The target is a PRC-barrel domain-containing protein from Bacillus.

Target sequence: MRTCNELEGLNVYDKQSSLLLGMVTDICFSQEGTCLGFIMEEKRRFYHHRSLLPLPAVTDITTDGVYVDFTEFKPMHIPKQALSYDQLKQKMVKNGSGETLGMLEDVYFSSDSGIIVAYELSDGFFADLSGDKKQVQSSGEPLEIGRNTIVLNE

Starting minibinder sequence: MKEEIIERLVEELRRLGDFRFLQVRRVGPDRYDISIKPADPNVFDVLNVENITAEELIELLRDLIKDFKEEQ

Predicted structure:
Amino acid sequence: MRTCNELEGLNVYDKQSSLLLGMVTDICFSQEGTCLGFIMEEKRRFYHHRSLLPLPAVTDITTDGVYVDFTEFKPMHIPKQALSYDQLKQKMVKNGSGETLGMLEDVYFSSDSGIIVAYELSDGFFADLSGDKKQVQSSGEPLEIGRNTIVLNE
Amino acid sequence: MKEEIIERLVEELRRLGDFRFLQVRRVGPDRYDISIKPADPNVFDVLNVENITAEELIELLRDLIKDFKEEQ
């Protein structure tokens, strides 16, 4: 089980050569809330290139970094309809009855399947100062994602 | 001629990608500005590079072409 916050900022290394390829700067989700993989930035002389590391290409996740094997799965364009963790963090989280549950602080997911296991929420701005956070288990139902909201069904 | 190379690389890049704009302007002797906005912001948002040489512009265009070609 992994969290989005522990992945951000990790270096990405090629498994076979140990070459540094880039850095994880975001995590990519489907509209249904499944992790598709990691967004890697690679530095070029005049810009940063962003690509999607598909989850099946990830062989190991350690405190030292993320290791990838590109034999079968290669970096991809980020899908147009995909959602990033940074986008999800900008949204208010509500339950199915419309009650506000809080703001998204972290997402827990299986690195093998991409399935979300739990959400870490805060009550809002002042929760950061108090340190109050709560964990909500995923129901397994697809997320309803709007412009400003995430609805957790069930 | 470097300007002919630049023109060909810009044409190649336009074929590989979808851009809201891709503009190259000569702003002095061996000095260029380039502005690029892809239609898909997931590629990158906007790139503005000013007052670079033809050689630097060619390098930039070749990096972009390589990145667009090598992704699935």

Every verdict on binding here, like every structure, comes from computation rather than measurement.

Round 1 makes the binder mutations L47Y and I52L, both in strand 3, and the pair is predicted to impair binding. Binder L47 rests against target Y47, whereas the larger, more polar tyrosine finds no stable partner. Binder L52 meets target F46 more fully than the isoleucine does, but that gain apparently falls short. The starting design remains the baseline.

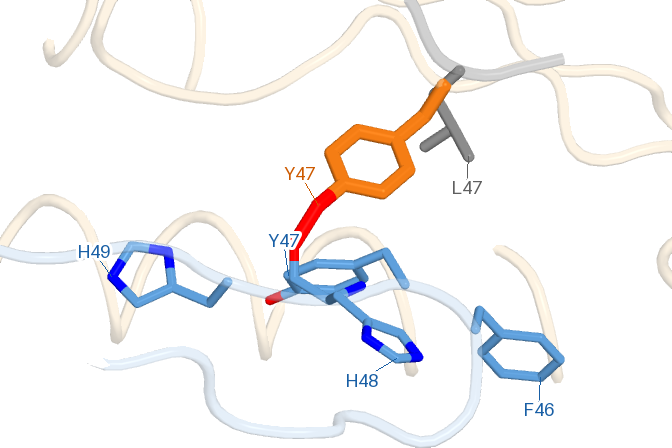
Binder L47Y beside target F46, Y47, H48 and H49, with the old side chain in gray, the new one in orange and target residues in blue. These views use one predicted model apiece and draw its polar contacts as dashes; only those that persist from model to model count as bonds in the text.

Round 2 tries E56F and D67L in helix 2, and by the model this variant is far less likely to bind. In the baseline, binder E56 forms a salt bridge with target R45, while binder D67 pairs with target R44, hydrogen-bonds to Y47 and touches H49. The variant cannot be placed reliably on the target. Removing two acids that face arginines is a plausible cause, though their shares cannot be separated.

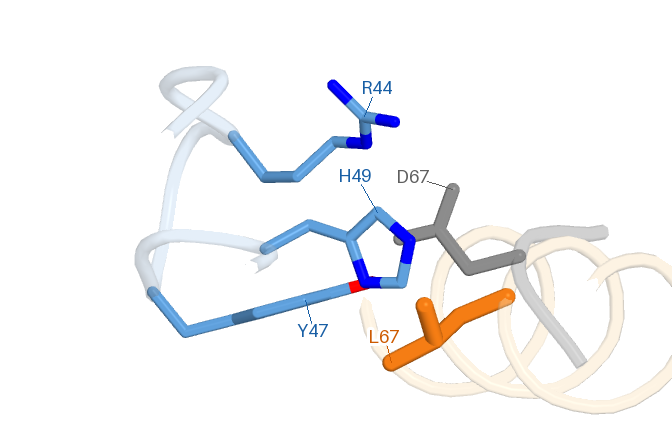
Binder D67L near target R44, Y47 and H49, with the variant overlaid on the baseline pose.

In round 3, L60I and L64F, also in helix 2, are predicted to impair binding severely. Binder L60 lies against target F46, and binder L64 lies against target Y47, hydrogen-bonding to it through the backbone. No dependable binding arrangement emerges after the change. Both replacements are still hydrophobic, which suggests that shape matters around these rings: isoleucine branches closer to the backbone, and phenylalanine needs more room.

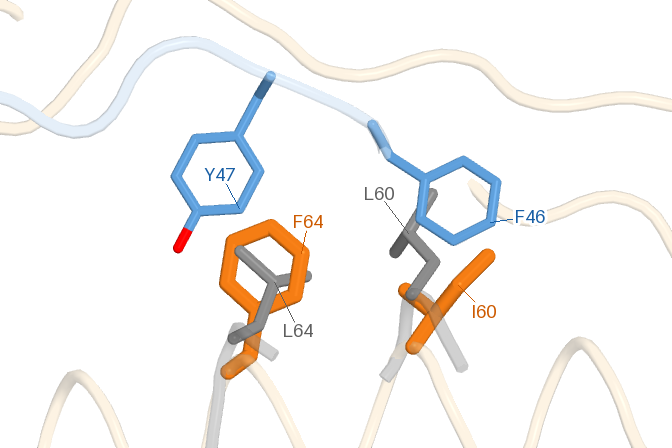
Binder L60I and L64F with target F46 and Y47.

Round 4 combines E59P in helix 2 with E71Y in the loop that follows, leaving the design less likely to bind in the model. Proline gives up the salt bridge to target R45 and may distort the helix; one turn along, binder D63 loses its hold on target Y47. Binder Y71 keeps the glutamate's hydrogen bond to target H49, loses the one to H77, and extends its packing from M76 and H77 to P75. Any benefit from the tyrosine could be masked by the proline.

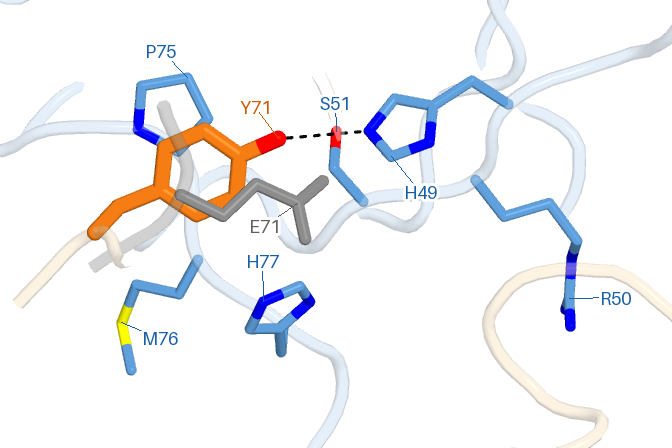
Binder E71Y among target H49, P75, M76 and H77.

Round 5 brings E56D and E71L, which together are predicted to improve binding. The shorter binder D56 keeps the salt bridge to target R45 and the contact with F46. Binder L71 gives up hydrogen bonds to target H49 and H77 but nestles against H49, P75, M76 and H77, and neighboring binder Q72 gains a backbone-to-backbone hydrogen bond with target P75. A nonpolar side chain plausibly suits this patch of rings and methionine, since it avoids the cost of partly burying a charge, although neither mutation is tested alone. Both enter the baseline.

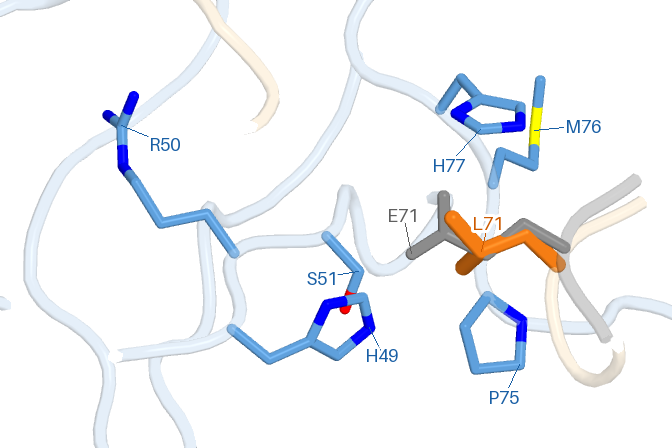
Binder E71L among target H49, P75, M76 and H77.

Round 6 applies D63N and D67L to this new baseline, and modelled binding becomes much less likely. Binder D63 and D67 both engage target Y47, and D67 also supplies the salt bridge to target R44. The variant has no trustworthy pose from which to read new contacts. Its overlap with round 2 casts suspicion on D67L, since a leucine side chain can form neither a salt bridge nor a hydrogen bond.

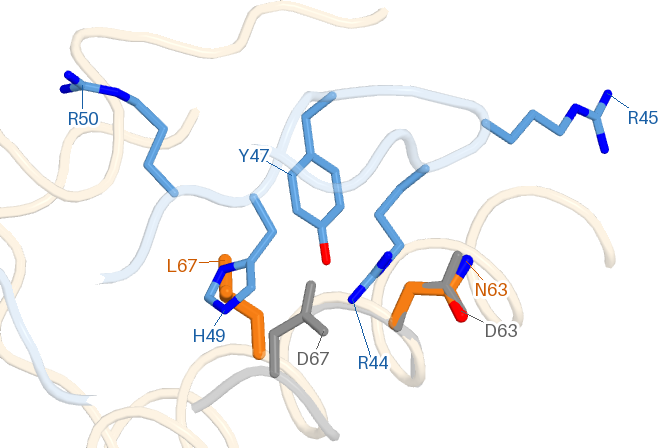
Binder D63N and D67L near target R44, Y47 and H49, superimposed on the baseline pose.

L60A and L71N, the mutations of round 7, are predicted to impair binding. Binder A60 still touches target F46, though alanine offers less surface. Binder N71 hydrogen-bonds to the backbone of target P75 and stays against P75 and M76, but lets go of H49 and H77. Binder Q72 also loses its contacts with target K74 and P75. New contacts from binder L47 and I52 to target F46 seem not to make up for the thinner packing.

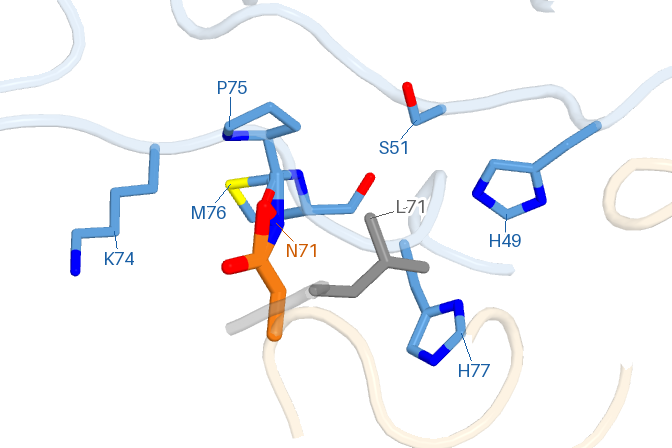
Binder L71N with target H49, K74, P75, M76 and H77.

With E59T and L60Y in round 8, the model finds binding far less likely. Threonine cannot reproduce the salt bridge from binder E59 to target R45, and tyrosine may be too bulky where binder L60 meets target F46. Both ideas rest on the old contacts, because the variant's position on the target is uncertain.

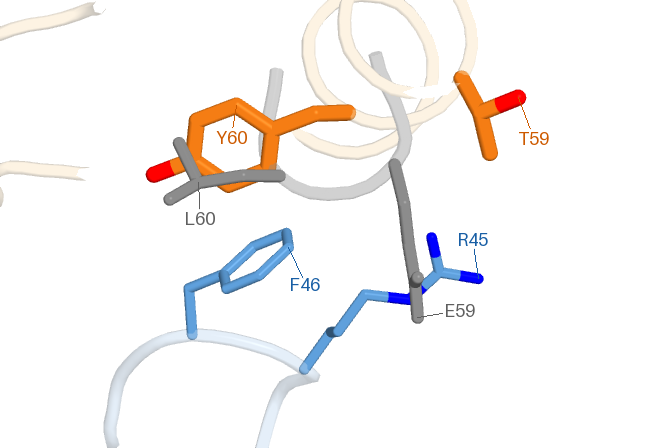
Binder E59T and L60Y beside target R45 and F46.

Round 9 pairs two loop mutations, N42I and L71N, and is predicted to impair binding. Binder I42 touches target I78 and K80 but lacks the backbone hydrogen bond that N42 makes to target R50 in the baseline. Binder N71 retains only target H77 from the leucine's patch. The whole binder shifts, bringing its P41 and V43 backbones to target R50 while its D63 leaves target Y47. As in round 7, asparagine looks like a poor substitute for L71.

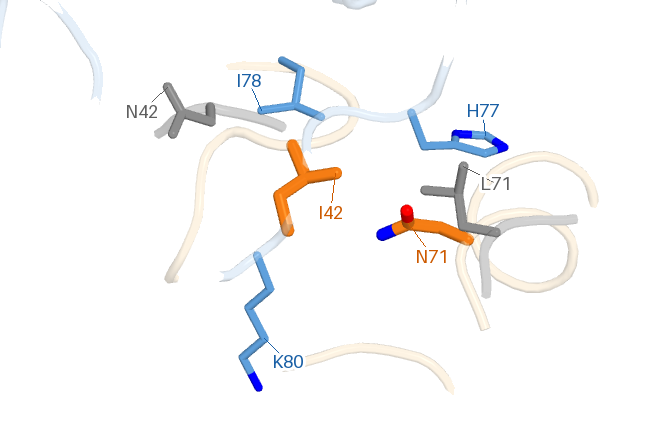
Binder N42I and L71N near target H77, I78 and K80, with the old binder overlaid on the new pose.

Round 10 tests D63E and L71I, giving a design that is less likely to bind, by the model. Binder E63 keeps the contacts with target Y47 and adds a salt bridge to R44, while binder I71 touches the same residues as the leucine. The visible loss is the contact between binder Q72 and target K74. These contacts do not readily explain the outcome.

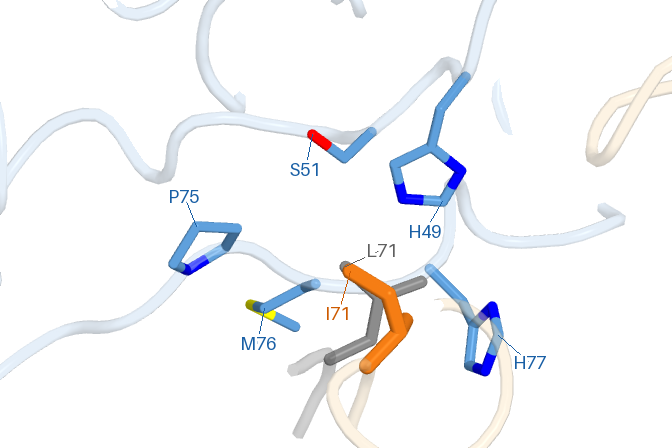
Binder L71I with target H49, P75, M76 and H77.

In round 11, D40G and D67N are predicted to impair binding. Glycine removes the loop contact between binder D40 and target K80. Binder N67 still hydrogen-bonds to target Y47 but loses the salt bridge to R44 and the contact with H49, and the binder loop around N42 rearranges its contacts. Asparagine is nearly the shape of aspartate, so charge may be what matters at position 67, though a more flexible loop could also contribute.

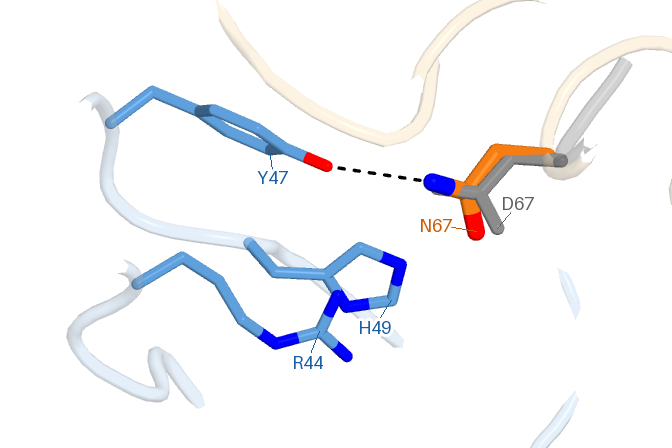
Binder D67N near target R44, Y47 and H49, with the old binder superimposed on the new pose.

Round 12 introduces V49F in strand 3 and Q72W at the binder's C-terminus, and the model rates binding as less likely. Binder F49 meets target F46 just as the valine does. Binder W72 stays against target K74 but loses the backbone hydrogen bond with P75, and binder D40 parts from target K80. The larger rings reach no new partners, and the lost hydrogen bond may loosen the end of the chain.

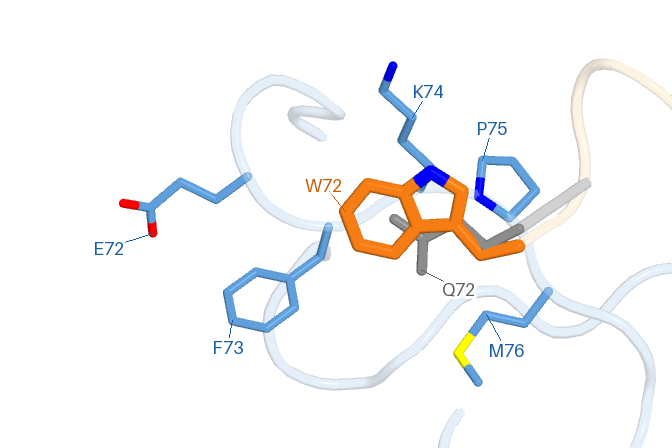
Binder Q72W alongside target K74, P75 and M76.

Round 13 swaps an acid and an amide within one loop, through D40N and N42D, a change predicted to impair binding. Binder N40 only grazes target K80, perhaps because it lacks the aspartate's attraction to lysine. Binder D42 trades the contacts with target R50 and I78 for packing and a hydrogen bond with H77. Net charge is unchanged, so the placement of the charge appears to count.

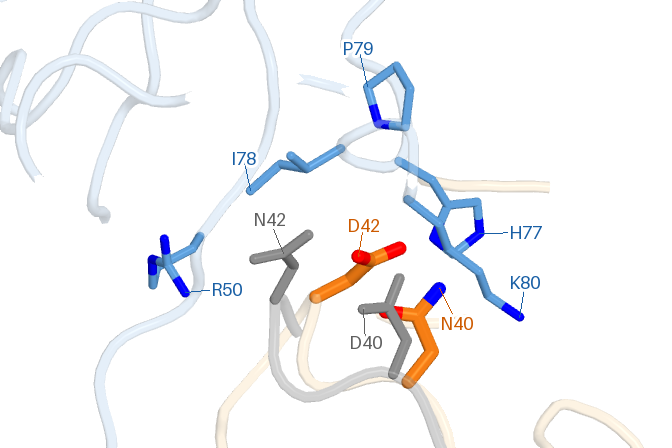
Binder D40N and N42D with target R50, H77, I78 and K80.

After L47M and Q72H in round 14, the design is much less likely to bind according to the model. Binder M47 preserves the leucine's contact with target Y47. Binder H72 loses both the packing against target K74 and the backbone bond with P75, and merely brushes M76 and H77. A released C-terminus may contribute, but the contacts hardly account for so large a drop.

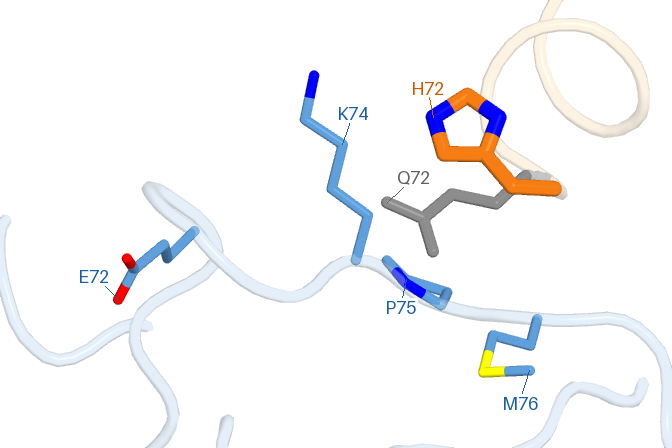
Binder Q72H alongside target K74, P75 and M76.

Round 15 makes V49E and D67E, which are predicted to impair binding greatly. No convincing pose remains. The first mutation puts a charge where binder V49 meets the ring of target F46. The second keeps the charge but lengthens the side chain, which could spoil its fit among target R44, Y47 and H49. Either might be responsible.

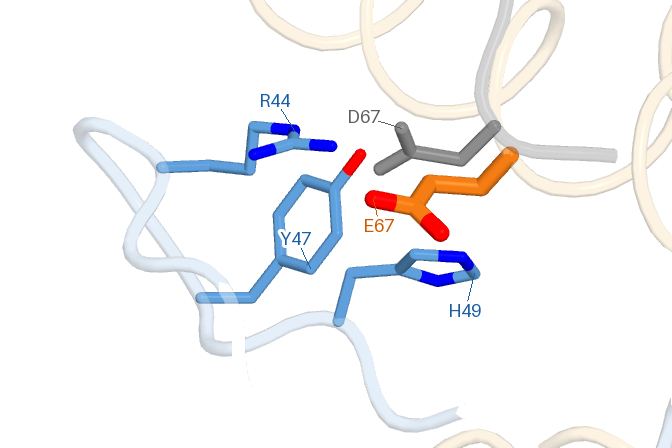
Binder D67E near target R44, Y47 and H49, with the variant placed on the baseline pose.

L64I and Q72S follow in round 16 and lower the modelled likelihood of binding. Binder I64 keeps the leucine's packing and backbone hydrogen bond with target Y47, although binder D63 stops packing against that ring. Binder S72 gives up the contact with target K74 and the backbone bond with P75, and only skims the surface nearby. This echoes the other replacements of Q72, each of which loses that same bond.

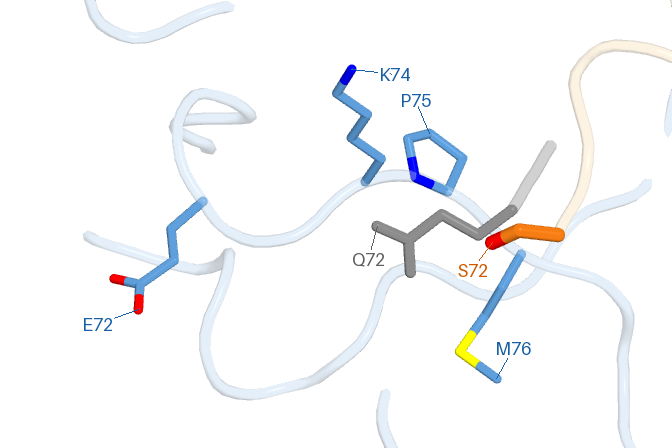
Binder Q72S alongside target K74, P75 and M76.

Round 17 combines V43N in a loop with D63Q in helix 2, and the pair is predicted to improve binding. Where binder V43 scarcely reaches target R50, N43 settles against target H77 and I78 and hydrogen-bonds to the I78 backbone. Binder Q63 keeps the contacts with target Y47, and its longer side chain also lies against R44. Binder F44 and L60 gain contacts with target Y47, and binder D45 forms a salt bridge with target R50, while binder N42 and L47 lose their packing. The gains probably outweigh those losses, though neither mutation can take sole credit. Both join the baseline.

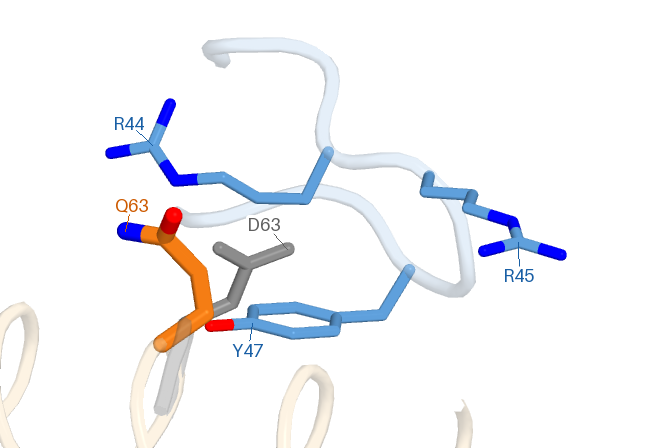
Binder D63Q with target R44, R45 and Y47.

The best design overall carries V43N, E56D, D63Q and E71L, and by the model it is far more likely to bind than the starting design, with a confidently predicted interface.

Final minibinder sequence: MKEEIIERLVEELRRLGDFRFLQVRRVGPDRYDISIKPADPNNFDVLNVENITAEDLIELLRQLIKDFKELQ

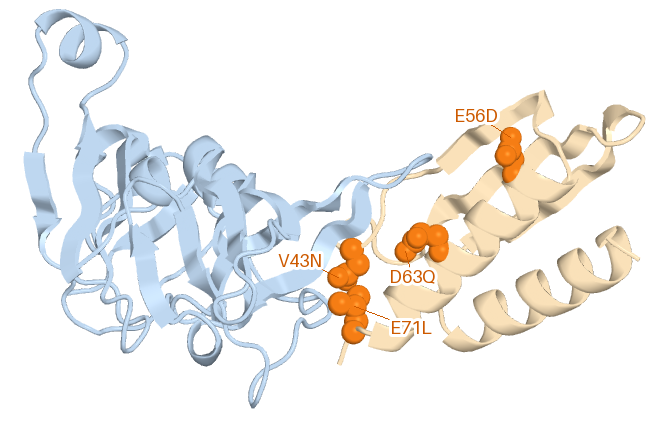
The whole final complex, with the target in pale blue, the binder in pale orange and the side chains that differ from the start as orange spheres.

The predictions favor a binder that holds two stretches of the target, R44 to R50 and K74 to I78. Because mutations come in pairs, the preference at any single position is an inference. The target's arginines call for acids: binder D56 and E59 face target R45, binder D67 faces target R44, and binder D45 faces target R50. The rings of target F46 and Y47 are best served by medium-sized aliphatic side chains, binder V49, L60 and L64, supported by binder F44 and the long, neutral Q63.

On the second stretch, the predictions favor leucine at binder position 71, covering target P75, M76 and H77 along with nearby H49, and glutamine at 72, whose backbone bonds to target P75. Binder F68 adds packing against target H77. In the binder's loop, a small amide at 43 reaches the backbone of target I78, while the backbones of binder P41 and N42 engage target R50.

The changes to avoid, as far as the model can say, are removing the acids that face arginines, replacing binder D67 even with a close relative, putting proline in helix 2, placing a charge at 49, altering the size or branching of the leucines at 60, 64 and 71, and substituting Q72.